**Target sequence, protein-tyrosine phosphatase family protein from unclassified Shimia (possibly one domain of it):** MTQEFKIYPCAVSDGQLALSPAPGAARPLAEALEAISNWGAQHVVSLTEESEMMALGMQSLGDGLTRLGIHWIHVPIADFDIPNAAQTERWAVIEAQLLQALKAGERVLVHCRGGCGRSGMMVLKLMMAVGEAPEGALARLRAIRRCAVETDAQMSWATGGLIQTV

**Starting binder sequence, a nanobody (VHH):** QVQLVESGGGLVQAGGSLRLSCAASGFTVSAENMYWYRQAPGKEREWVAAIGAFKGRKEYADSVKGRFTISRDNAKNTVYLQMNSLKPEDTAVYYCYVAGADEYWGQGTQVTVSA

A model of the two together, with the target as the first chain:
Amino acid sequence: MTQEFKIYPCAVSDGQLALSPAPGAARPLAEALEAISNWGAQHVVSLTEESEMMALGMQSLGDGLTRLGIHWIHVPIADFDIPNAAQTERWAVIEAQLLQALKAGERVLVHCRGGCGRSGMMVLKLMMAVGEAPEGALARLRAIRRCAVETDAQMSWATGGLIQTV
Amino acid sequence: QVQLVESGGGLVQAGGSLRLSCAASGFTVSAENMYWYRQAPGKEREWVAAIGAFKGRKEYADSVKGRFTISRDNAKNTVYLQMNSLKPEDTAVYYCYVAGADEYWGQGTQVTVSA
Repeated sequence: MTQEFKIYPCAVSDGQLALSPAPGAARPLAEALEAISNWGAQHVVSLTEESEMMALGMQSLGDGLTRLGIHWIHVPIADFDIPNAAQTERWAVIEAQLLQALKAGERVLVHCRGGCGRSGMMVLKLMMAVGEAPEGALARLRAIRRCAVETDAQMSWATGGLIQTV
Repeated sequence: QVQLVESGGGLVQAGGSLRLSCAASGFTVSAENMYWYRQAPGKEREWVAAIGAFKGRKEYADSVKGRFTISRDNAKNTVYLQMNSLKPEDTAVYYCYVAGADEYWGQGTQVTVSA
């Protein structure tokens, strides 16, 4: 069975916030770009490292999104890791922009390799940033993508330590 | 077609060991992040361990660190969970999991740790 590229959306603020696996990893990149465009994404955040994207054949993702009029944001984070201090500072600026986009009814897609750990962490962070309570946000996110937020470190970073994982 | 088949569960006394296997078909285990989850009666399914695609970075829930080891054998397309120093609270059905476009779970294998 050939895997489909799936977008896992949830309503956040007045917009939609979604996670997905890496576009182009399981299916041709052109098909993933078409799916992203048809879903109506205005912003795509890629959390995959450049070497990861090269290995998955995704080098042209950013150019493809730009040609479709979709804002591409690249915040590379190592698999199973959290943002380092510089990435965290950069994310604070990006987060403010994405919160405004969501309040305006826009659609934001966040992806990593699997659409689980890194994506789940950053999506949970955004849900809390709009004012959702930590346990409710996590439960809602995991109802849509069960693997969302993988490691204890990722949970701690996203929630500021407000959820005990063990 | 993606399939995951777990085996190796059983009854073991506290302090004992078991090795679980997850035989995969329909994809290459080294190309995907592979996971072990477990579910105790009346509880939600919880993450236990993961092994990353390609380089094979291993990650563990705090409750099992130092006792459990995830590994894989690429020639057999199989992921393992070596469970040492087992405790009664490790009693659960253990599931192999891979997340692609769809979520794929094995049928699970029961691990029971007696006091």

The site on the target brings together several short stretches. The N-terminal segment from Gln3 to Lys6 leads to Tyr8 on a strand. A loop carries Asp79, Phe80 and Asp81, and a second loop carries Arg113, Gly114 and Cys116. Arg145, Arg146, Cys147, Glu150, Thr151 and Asp152 form a further edge, and Ser51 and Ala55 sit on a helix nearby. In this enzyme family, the loop containing Arg113 to Cys116 cradles the substrate's phosphate. The surface is therefore strongly mixed in charge, with acidic and basic patches close together and Phe80 offering an exposed aromatic face.

All structures and outcomes described here are computed, not measured: each effect is read from a predicted complex and scored at its interface. Each mutant is compared with the reference, meaning the best design so far.

### Mutant 1: p.Tyr35Arg/p.Phe54Trp

The p.Tyr35Arg/p.Phe54Trp variant's predicted grip on the target is far tighter than before, and it becomes the reference. The starting nanobody has no reliable modelled position on the target, so its own contacts cannot be compared. In the mutant, Arg35 of CDR1 packs against target Cys116 and Glu150 and forms a salt bridge with Glu150. Trp54 of CDR2 only grazes target Arg113. A positive side chain facing an acidic one probably helps, although the two mutations are not separated.

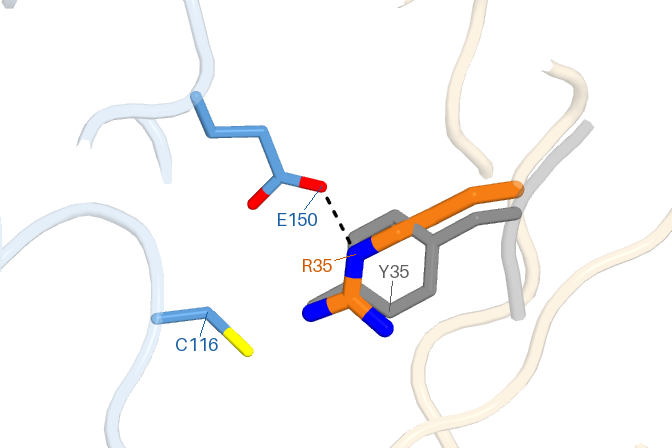
Close-up of p.Tyr35Arg near target Cys116 and Glu150, with the old side chain in gray, the new one in orange and the target's residues in blue. These views use one predicted model apiece and draw its polar contacts as dashes; the text goes by what most predictions agree on, which may be fewer bonds.

### Mutant 2: p.Phe27Trp/p.Ala101Asn

For the p.Phe27Trp/p.Ala101Asn variant, the predicted binding affinity improves, and the mutant replaces the reference. In CDR3, Ala101 packs on target Gln3 and Lys6 and hydrogen-bonds through its backbone to Gln3 and Tyr8. Asn101 keeps the backbone bond to Tyr8, and its side chain now hydrogen-bonds to the backbone of Gln3 and Glu4. In CDR1, Phe27 packs on target Met1, whereas Trp27 has no steady contact. Trp54 also settles against Ser51, Glu52 and Ala55. The polar amide of asparagine, which alanine lacks, is a likely contributor, but the share of each mutation is unknown.

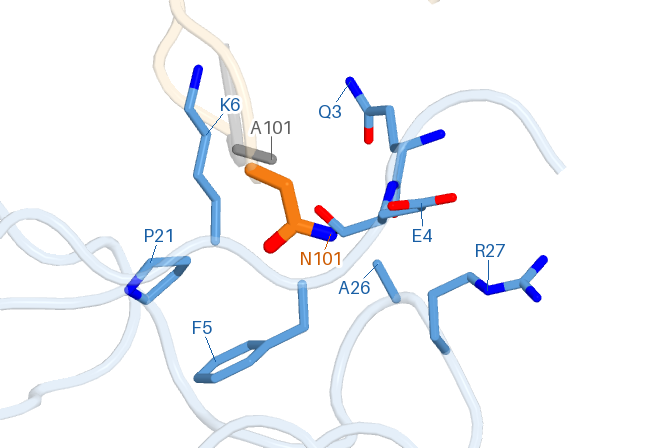
Close-up of p.Ala101Asn, with target residues Gln3, Glu4, Phe5, Lys6, Pro21, Ala26 and Arg27.

### Mutant 3: p.Glu59Lys/p.Tyr97Asp/p.Asp102Leu

Predicted binding after p.Glu59Lys/p.Tyr97Asp/p.Asp102Leu is far weaker, and the reference stays. In the reference, Glu59 of CDR2 packs on target Phe80, Tyr97 of CDR3 packs on Cys147, and Asp102 of CDR3 forms a salt bridge with Lys6. The mutant yields no dependable placement, so no new contacts can be read. Leucine has no charge with which to pair with Lys6, which may be part of the loss; the three mutations cannot be told apart.

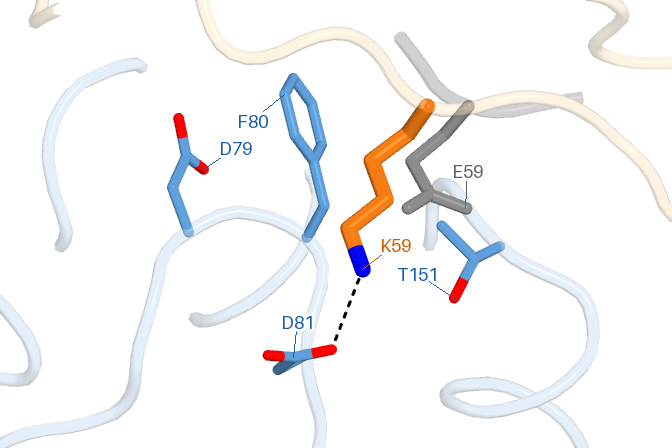
Close-up of p.Glu59Lys, with target residues Asp79, Phe80, Asp81 and Thr151.

### Mutant 4: p.Arg35Tyr/p.Trp54Tyr/p.Ala99Phe

If p.Arg35Tyr/p.Trp54Tyr/p.Ala99Phe is introduced, the predicted verdict for binding is severe impairment, and the reference is kept. Tyr35 retains only a hydrogen bond to target Glu150, in place of the salt bridge and packing made by Arg35. Tyr54 still packs on Ser51, Glu52 and Ala55, adds Arg113, and gains hydrogen bonds to Ser51 and to the backbone of Ser51 and Glu52. Phe99 packs on Arg145, Arg146 and Cys147, where Ala99 makes only light contact with this region. Elsewhere, binder Glu32 loses its salt bridge with Arg113. The missing charge at position 35 may outweigh the new contacts, but this mutant does not isolate it.

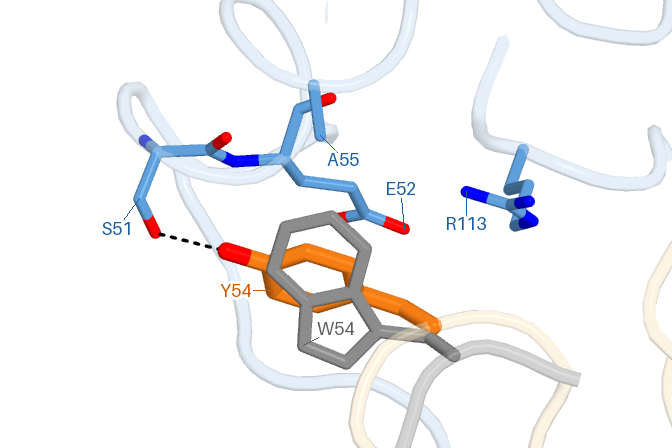
Close-up of p.Trp54Tyr, with target residues Ser51, Glu52, Ala55 and Arg113.

### Mutant 5: p.Asn33Ile/p.Ala99Tyr

If the binder undergoes p.Asn33Ile/p.Ala99Tyr, its complex with the target is predicted to form far less readily. The reference is unchanged. Asn33 of CDR1 hydrogen-bonds to target Asp79 in the reference, while Ala99 lightly touches Gly114, Cys116, Arg145 and Cys147. The mutant has no trustworthy modelled position. Isoleucine's hydrocarbon side chain cannot replace the hydrogen bond to Asp79, a plausible reason for the loss, though the tyrosine at position 99 may matter as much.

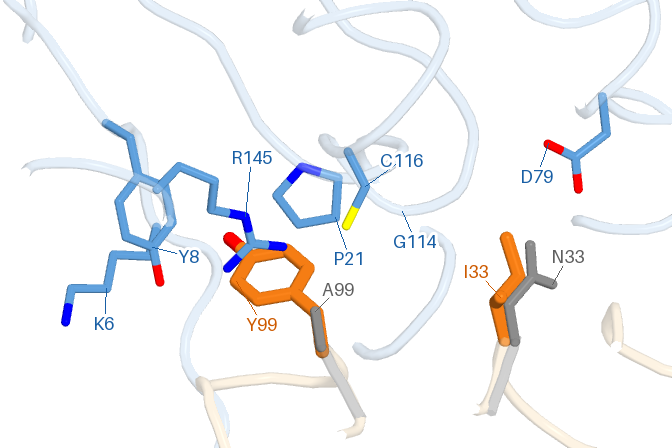
Close-up of p.Asn33Ile/p.Ala99Tyr laid onto the earlier design's pose, with target residues Lys6, Tyr8, Pro21, Asp79, Gly114, Cys116 and Arg145.

### Mutant 6: p.Asn33Met/p.Asp102Tyr

The p.Asn33Met/p.Asp102Tyr variant's predicted grip on the target is far looser than before, so the reference remains. The mutations affect two polar contacts: the hydrogen bond from Asn33 to target Asp79 and the salt bridge from Asp102 to target Lys6. No secure pose emerges for the mutant. Neither new side chain carries a charge or an amide, so both original interactions are probably lost. Which loss weighs more remains open.

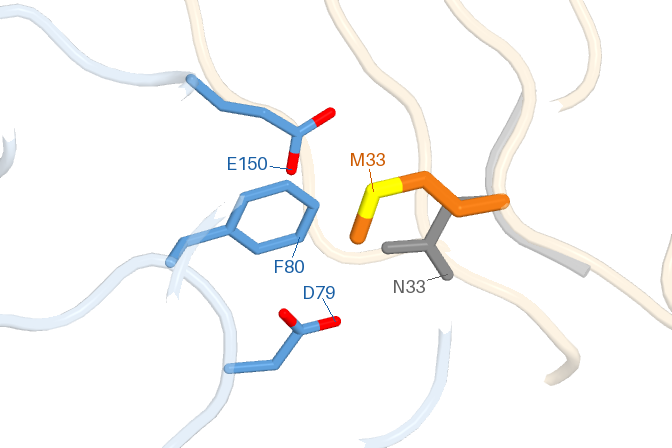
Close-up of p.Asn33Met laid onto the earlier design's pose, with target residues Asp79, Phe80 and Glu150.

### Mutant 7: p.Tyr97Ala/p.Glu103Arg

For the p.Tyr97Ala/p.Glu103Arg variant, the predicted binding affinity declines sharply, and the reference holds. Tyr97 packs on target Cys147 in the reference. Glu103, also in CDR3, packs on Arg145, forms a salt bridge with it, and hydrogen-bonds through its side chain to the backbone of Arg146. The mutant cannot be placed with confidence. Arginine at position 103 brings a positive charge towards a basic patch, so repulsion is a likely factor; the loss of the tyrosine ring is not tested separately.

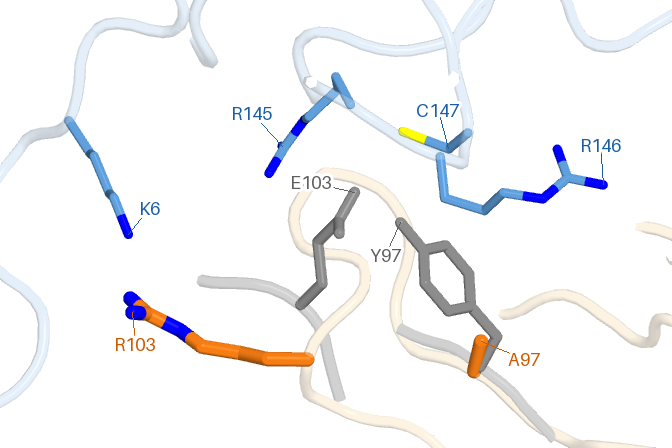
Close-up of p.Tyr97Ala/p.Glu103Arg laid onto the earlier design's pose, with target residues Lys6, Arg145, Arg146 and Cys147.

### Mutant 8: p.Trp27Phe/p.Arg35Tyr

Predicted binding after p.Trp27Phe/p.Arg35Tyr is far weaker, and the reference is retained. Trp27 has no steady target contact in the reference, whereas Arg35 packs on target Cys116 and Glu150 and forms a salt bridge with Glu150. The mutant's placement is unreliable. Tyrosine cannot supply the positive charge that faces Glu150, which probably contributes, although p.Trp27Phe is present as well.

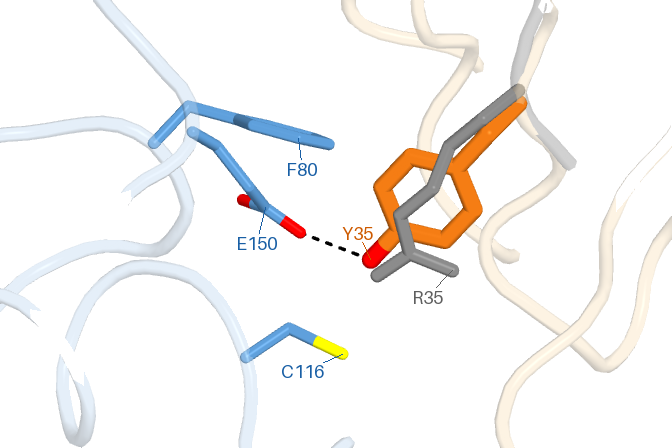
Close-up of p.Arg35Tyr, with target residues Phe80, Cys116 and Glu150.

### Mutant 9: p.Thr28Ser/p.Arg57Lys/p.Tyr104Trp

If p.Thr28Ser/p.Arg57Lys/p.Tyr104Trp is introduced, the predicted verdict for binding is improvement, and the mutant becomes the reference. Position 28 in CDR1 has no steady target contact before or after. In CDR2, Lys57 keeps the side-chain hydrogen bond to the backbone of target Asp79 and the packing on Phe80, but not Arg57's salt bridge with Asp81. In CDR3, Trp104 packs on Gln3, where Tyr104 hydrogen-bonds to it. Side-chain hydrogen bonds from Asn101 to the backbone of Glu4 and from Glu103 to the backbone of Arg146 also disappear. The contacts do not explain the gain, and none of the three mutations can be credited alone.

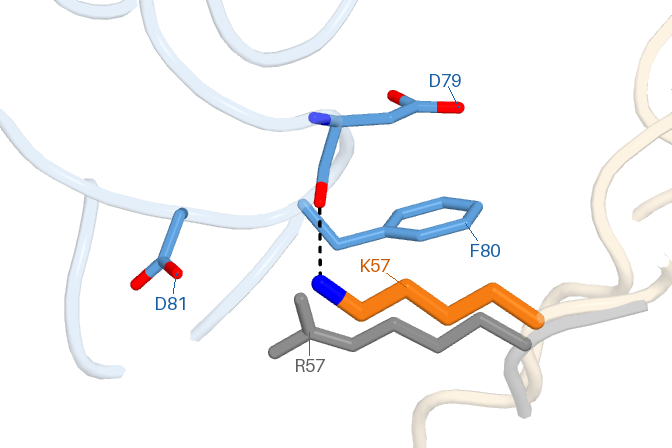
Close-up of p.Arg57Lys, with target residues Asp79, Phe80 and Asp81.

### Mutant 10: p.Lys55Arg/p.Lys57Arg

If the binder undergoes p.Lys55Arg/p.Lys57Arg, its complex with the target is predicted to form about as readily. The reference is not replaced. Both positions lie in CDR2. Lys55 has no steady contact, and Arg55 merely brushes target Ser51. Arg57 preserves the hydrogen bond to the backbone of Asp79 and the packing on Phe80, and regains the salt bridge with Asp81. Lysine and arginine carry the same positive charge, which may be why the exchange matters so little.

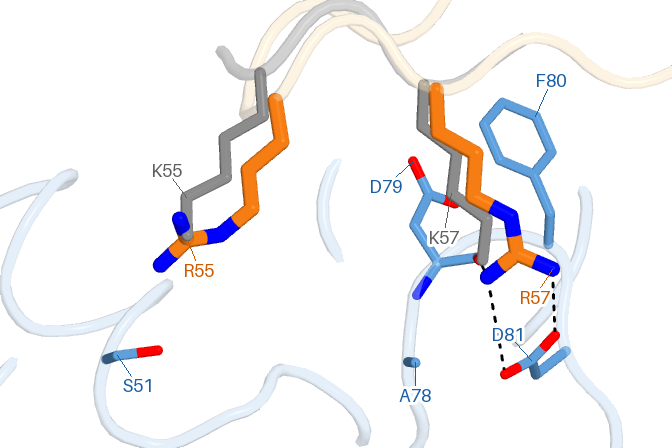
Close-up of p.Lys55Arg/p.Lys57Arg, with target residues Ser51, Ala78, Asp79, Phe80 and Asp81.

### Mutant 11: p.Glu59Arg/p.Ala99Asn

The p.Glu59Arg/p.Ala99Asn variant's predicted grip on the target is far looser than before, and the reference stands. Glu59 packs on target Phe80, and Ala99 lightly touches Gly114, Cys116, Arg145 and Cys147. The mutant has no well-defined pose, so the fate of these contacts is unknown. Asparagine is larger than alanine and may crowd this close-fitting spot, but the reversed charge at position 59 could equally be involved.

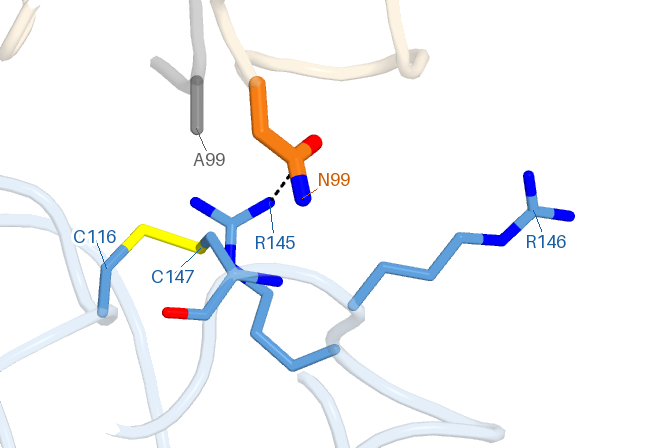
Close-up of p.Ala99Asn, with target residues Cys116, Arg145, Arg146 and Cys147.

### Mutant 12: p.Gly52Ile/p.Ala99Tyr/p.Asn101Met

For the p.Gly52Ile/p.Ala99Tyr/p.Asn101Met variant, the predicted binding affinity falls greatly, leaving the reference in place. Gly52 of CDR2 sits lightly against target Phe80, and Ala99 is close to the Cys116 and Arg145 region. Asn101 does more: its side chain hydrogen-bonds to the backbone of Gln3, it packs on Gln3, Glu4 and Phe5, and its backbone bonds to Tyr8. The mutant gives no firm pose. Methionine cannot replace the amide's hydrogen bond, a probable cost among three changes that are not separated.

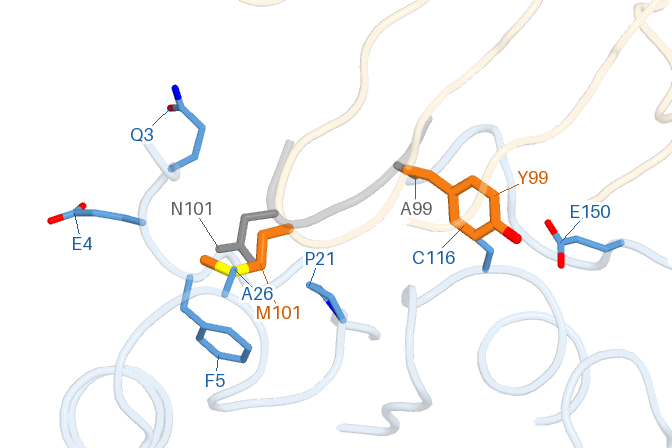
Close-up of p.Ala99Tyr/p.Asn101Met laid onto the earlier design's pose, with target residues Gln3, Glu4, Phe5, Pro21, Ala26, Cys116 and Glu150.

### Mutant 13: p.Trp27Phe/p.Lys55Arg

Predicted binding after p.Trp27Phe/p.Lys55Arg is weaker, and the reference is kept. Neither position has a steady target contact before or after mutation, so any effect is indirect. Elsewhere, binder Asn33 gains packing on target Phe80, while Glu32 loses its salt bridge with Arg113 and Asp102 loses its packing on Gln3. The lost charge pair is consistent with the decline, but how the mutations cause it is unclear.

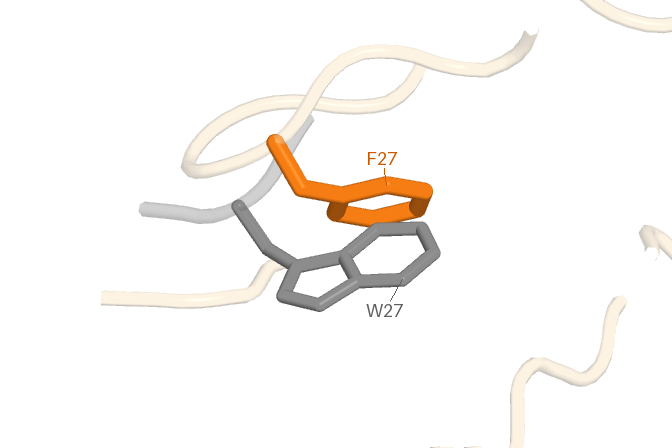
Close-up of p.Trp27Phe, with no target residue close enough to be drawn.

### Mutant 14: p.Trp27Phe/p.Lys57Arg

If p.Trp27Phe/p.Lys57Arg is introduced, the predicted verdict for binding is impairment, and the reference remains. Phe27 now packs on target Met1, and Arg57 adds a salt bridge with Asp81 to the contacts Lys57 already makes with Asp79 and Phe80. Asn101 and Glu103 gain side-chain hydrogen bonds to the backbone of Glu4 and Arg146. Against this, Trp54 loses its packing on Ala55, and Asp102 loses its packing on Gln3. The contacts do not readily account for the decline.

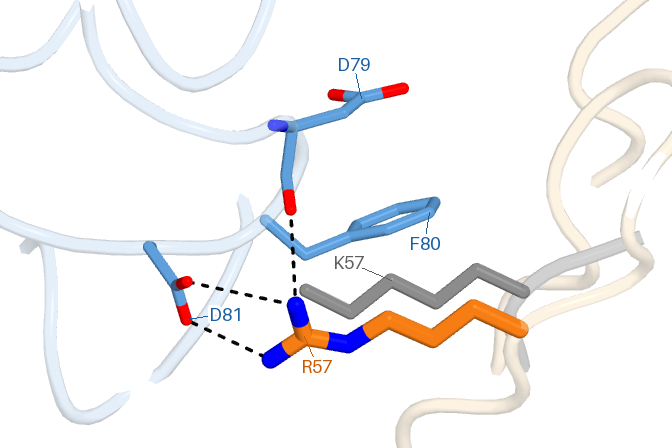
Close-up of p.Lys57Arg, with target residues Asp79, Phe80 and Asp81.

### Mutant 15: p.Gly52Ser/p.Asn101Asp

If the binder undergoes p.Gly52Ser/p.Asn101Asp, its complex with the target is predicted to form less readily. The reference does not change. Ser52 packs more fully on target Phe80 than Gly52 does. Asp101 keeps the backbone hydrogen bond to Tyr8 and the packing on Glu4, but loses the side-chain bond to the backbone of Gln3 and the packing on Gln3 and Phe5. A negative side chain beside Glu4 is probably unfavorable, although p.Gly52Ser may also contribute.

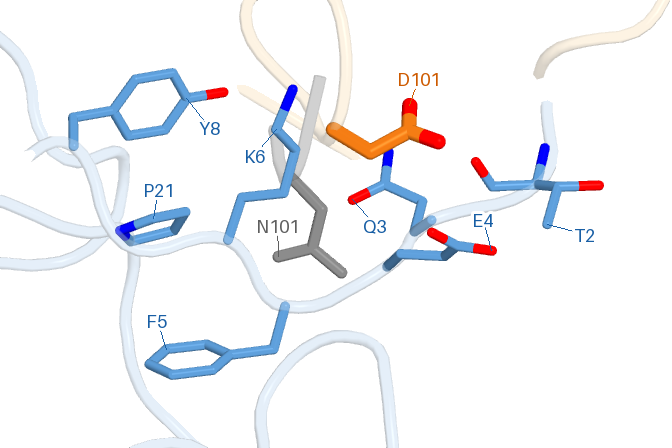
Close-up of p.Asn101Asp, with target residues Thr2, Gln3, Glu4, Phe5, Lys6, Tyr8 and Pro21.

### Mutant 16: p.Gly52His/p.Tyr97Phe

The p.Gly52His/p.Tyr97Phe variant's predicted grip on the target is far looser than before, and the reference is retained. Gly52 lies lightly against target Phe80, and Tyr97 packs on Cys147. The mutant adopts no reliable position. Histidine is much bulkier than glycine and may not fit beside Phe80. Phenylalanine removes only a hydroxyl group, yet its part in the loss cannot be excluded.

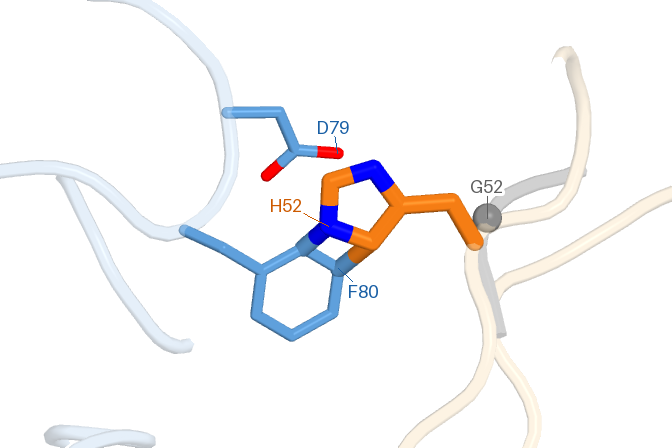
Close-up of p.Gly52His, with target residues Asp79 and Phe80.

### Best design and what the target favors

The best design overall is mutant 9, which carries p.Phe27Trp, p.Thr28Ser, p.Tyr35Arg, p.Phe54Trp, p.Arg57Lys, p.Ala101Asn and p.Tyr104Trp relative to the start. It is predicted to bind far better than the starting nanobody.

**Final binder sequence:** QVQLVESGGGLVQAGGSLRLSCAASGWSVSAENMRWYRQAPGKEREWVAAIGAWKGKKEYADSVKGRFTISRDNAKNTVYLQMNSLKPEDTAVYYCYVAGNDEWWGQGTQVTVSA

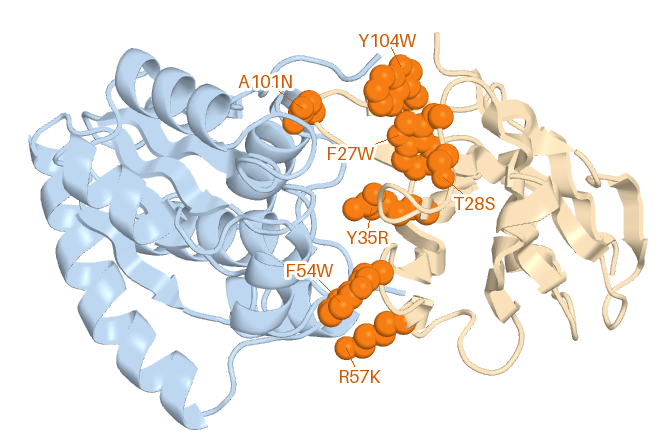
The whole final complex, with the target in pale blue, the binder in pale orange and the side chains that differ from the start shown as orange spheres.

The predictions favor a binder that matches the target's charges patch by patch. At position 35, arginine suits Glu150; both mutants that return it to tyrosine fare far worse, though always alongside other changes. At position 101, asparagine suits the N-terminal segment, with its side chain reaching the backbone of Gln3 and its own backbone bonding to Tyr8. Methionine and aspartate there both accompany losses. Aspartate at position 102 pairs with Lys6, and uncharged replacements are best avoided. Glutamate at position 32 pairs with Arg113, and acidic rather than basic character also seems preferable at position 103, near Arg145.

Around Asp79 and Phe80, the predictions favor asparagine at position 33, glutamate at position 59 and a basic residue at position 57, where lysine and arginine appear nearly interchangeable. Glycine at position 52 and alanine at position 99 look best left small, since every larger side chain tried there comes with a decline. Tyrosine at position 97 is also worth keeping, even against phenylalanine. Tryptophan at position 27 seems preferable to phenylalanine despite lacking a steady contact, while tryptophan at positions 54 and 104 belongs to the best design without its own contribution being isolated. Most of these lessons come from combined mutations, so they are best treated as predicted preferences to test one at a time.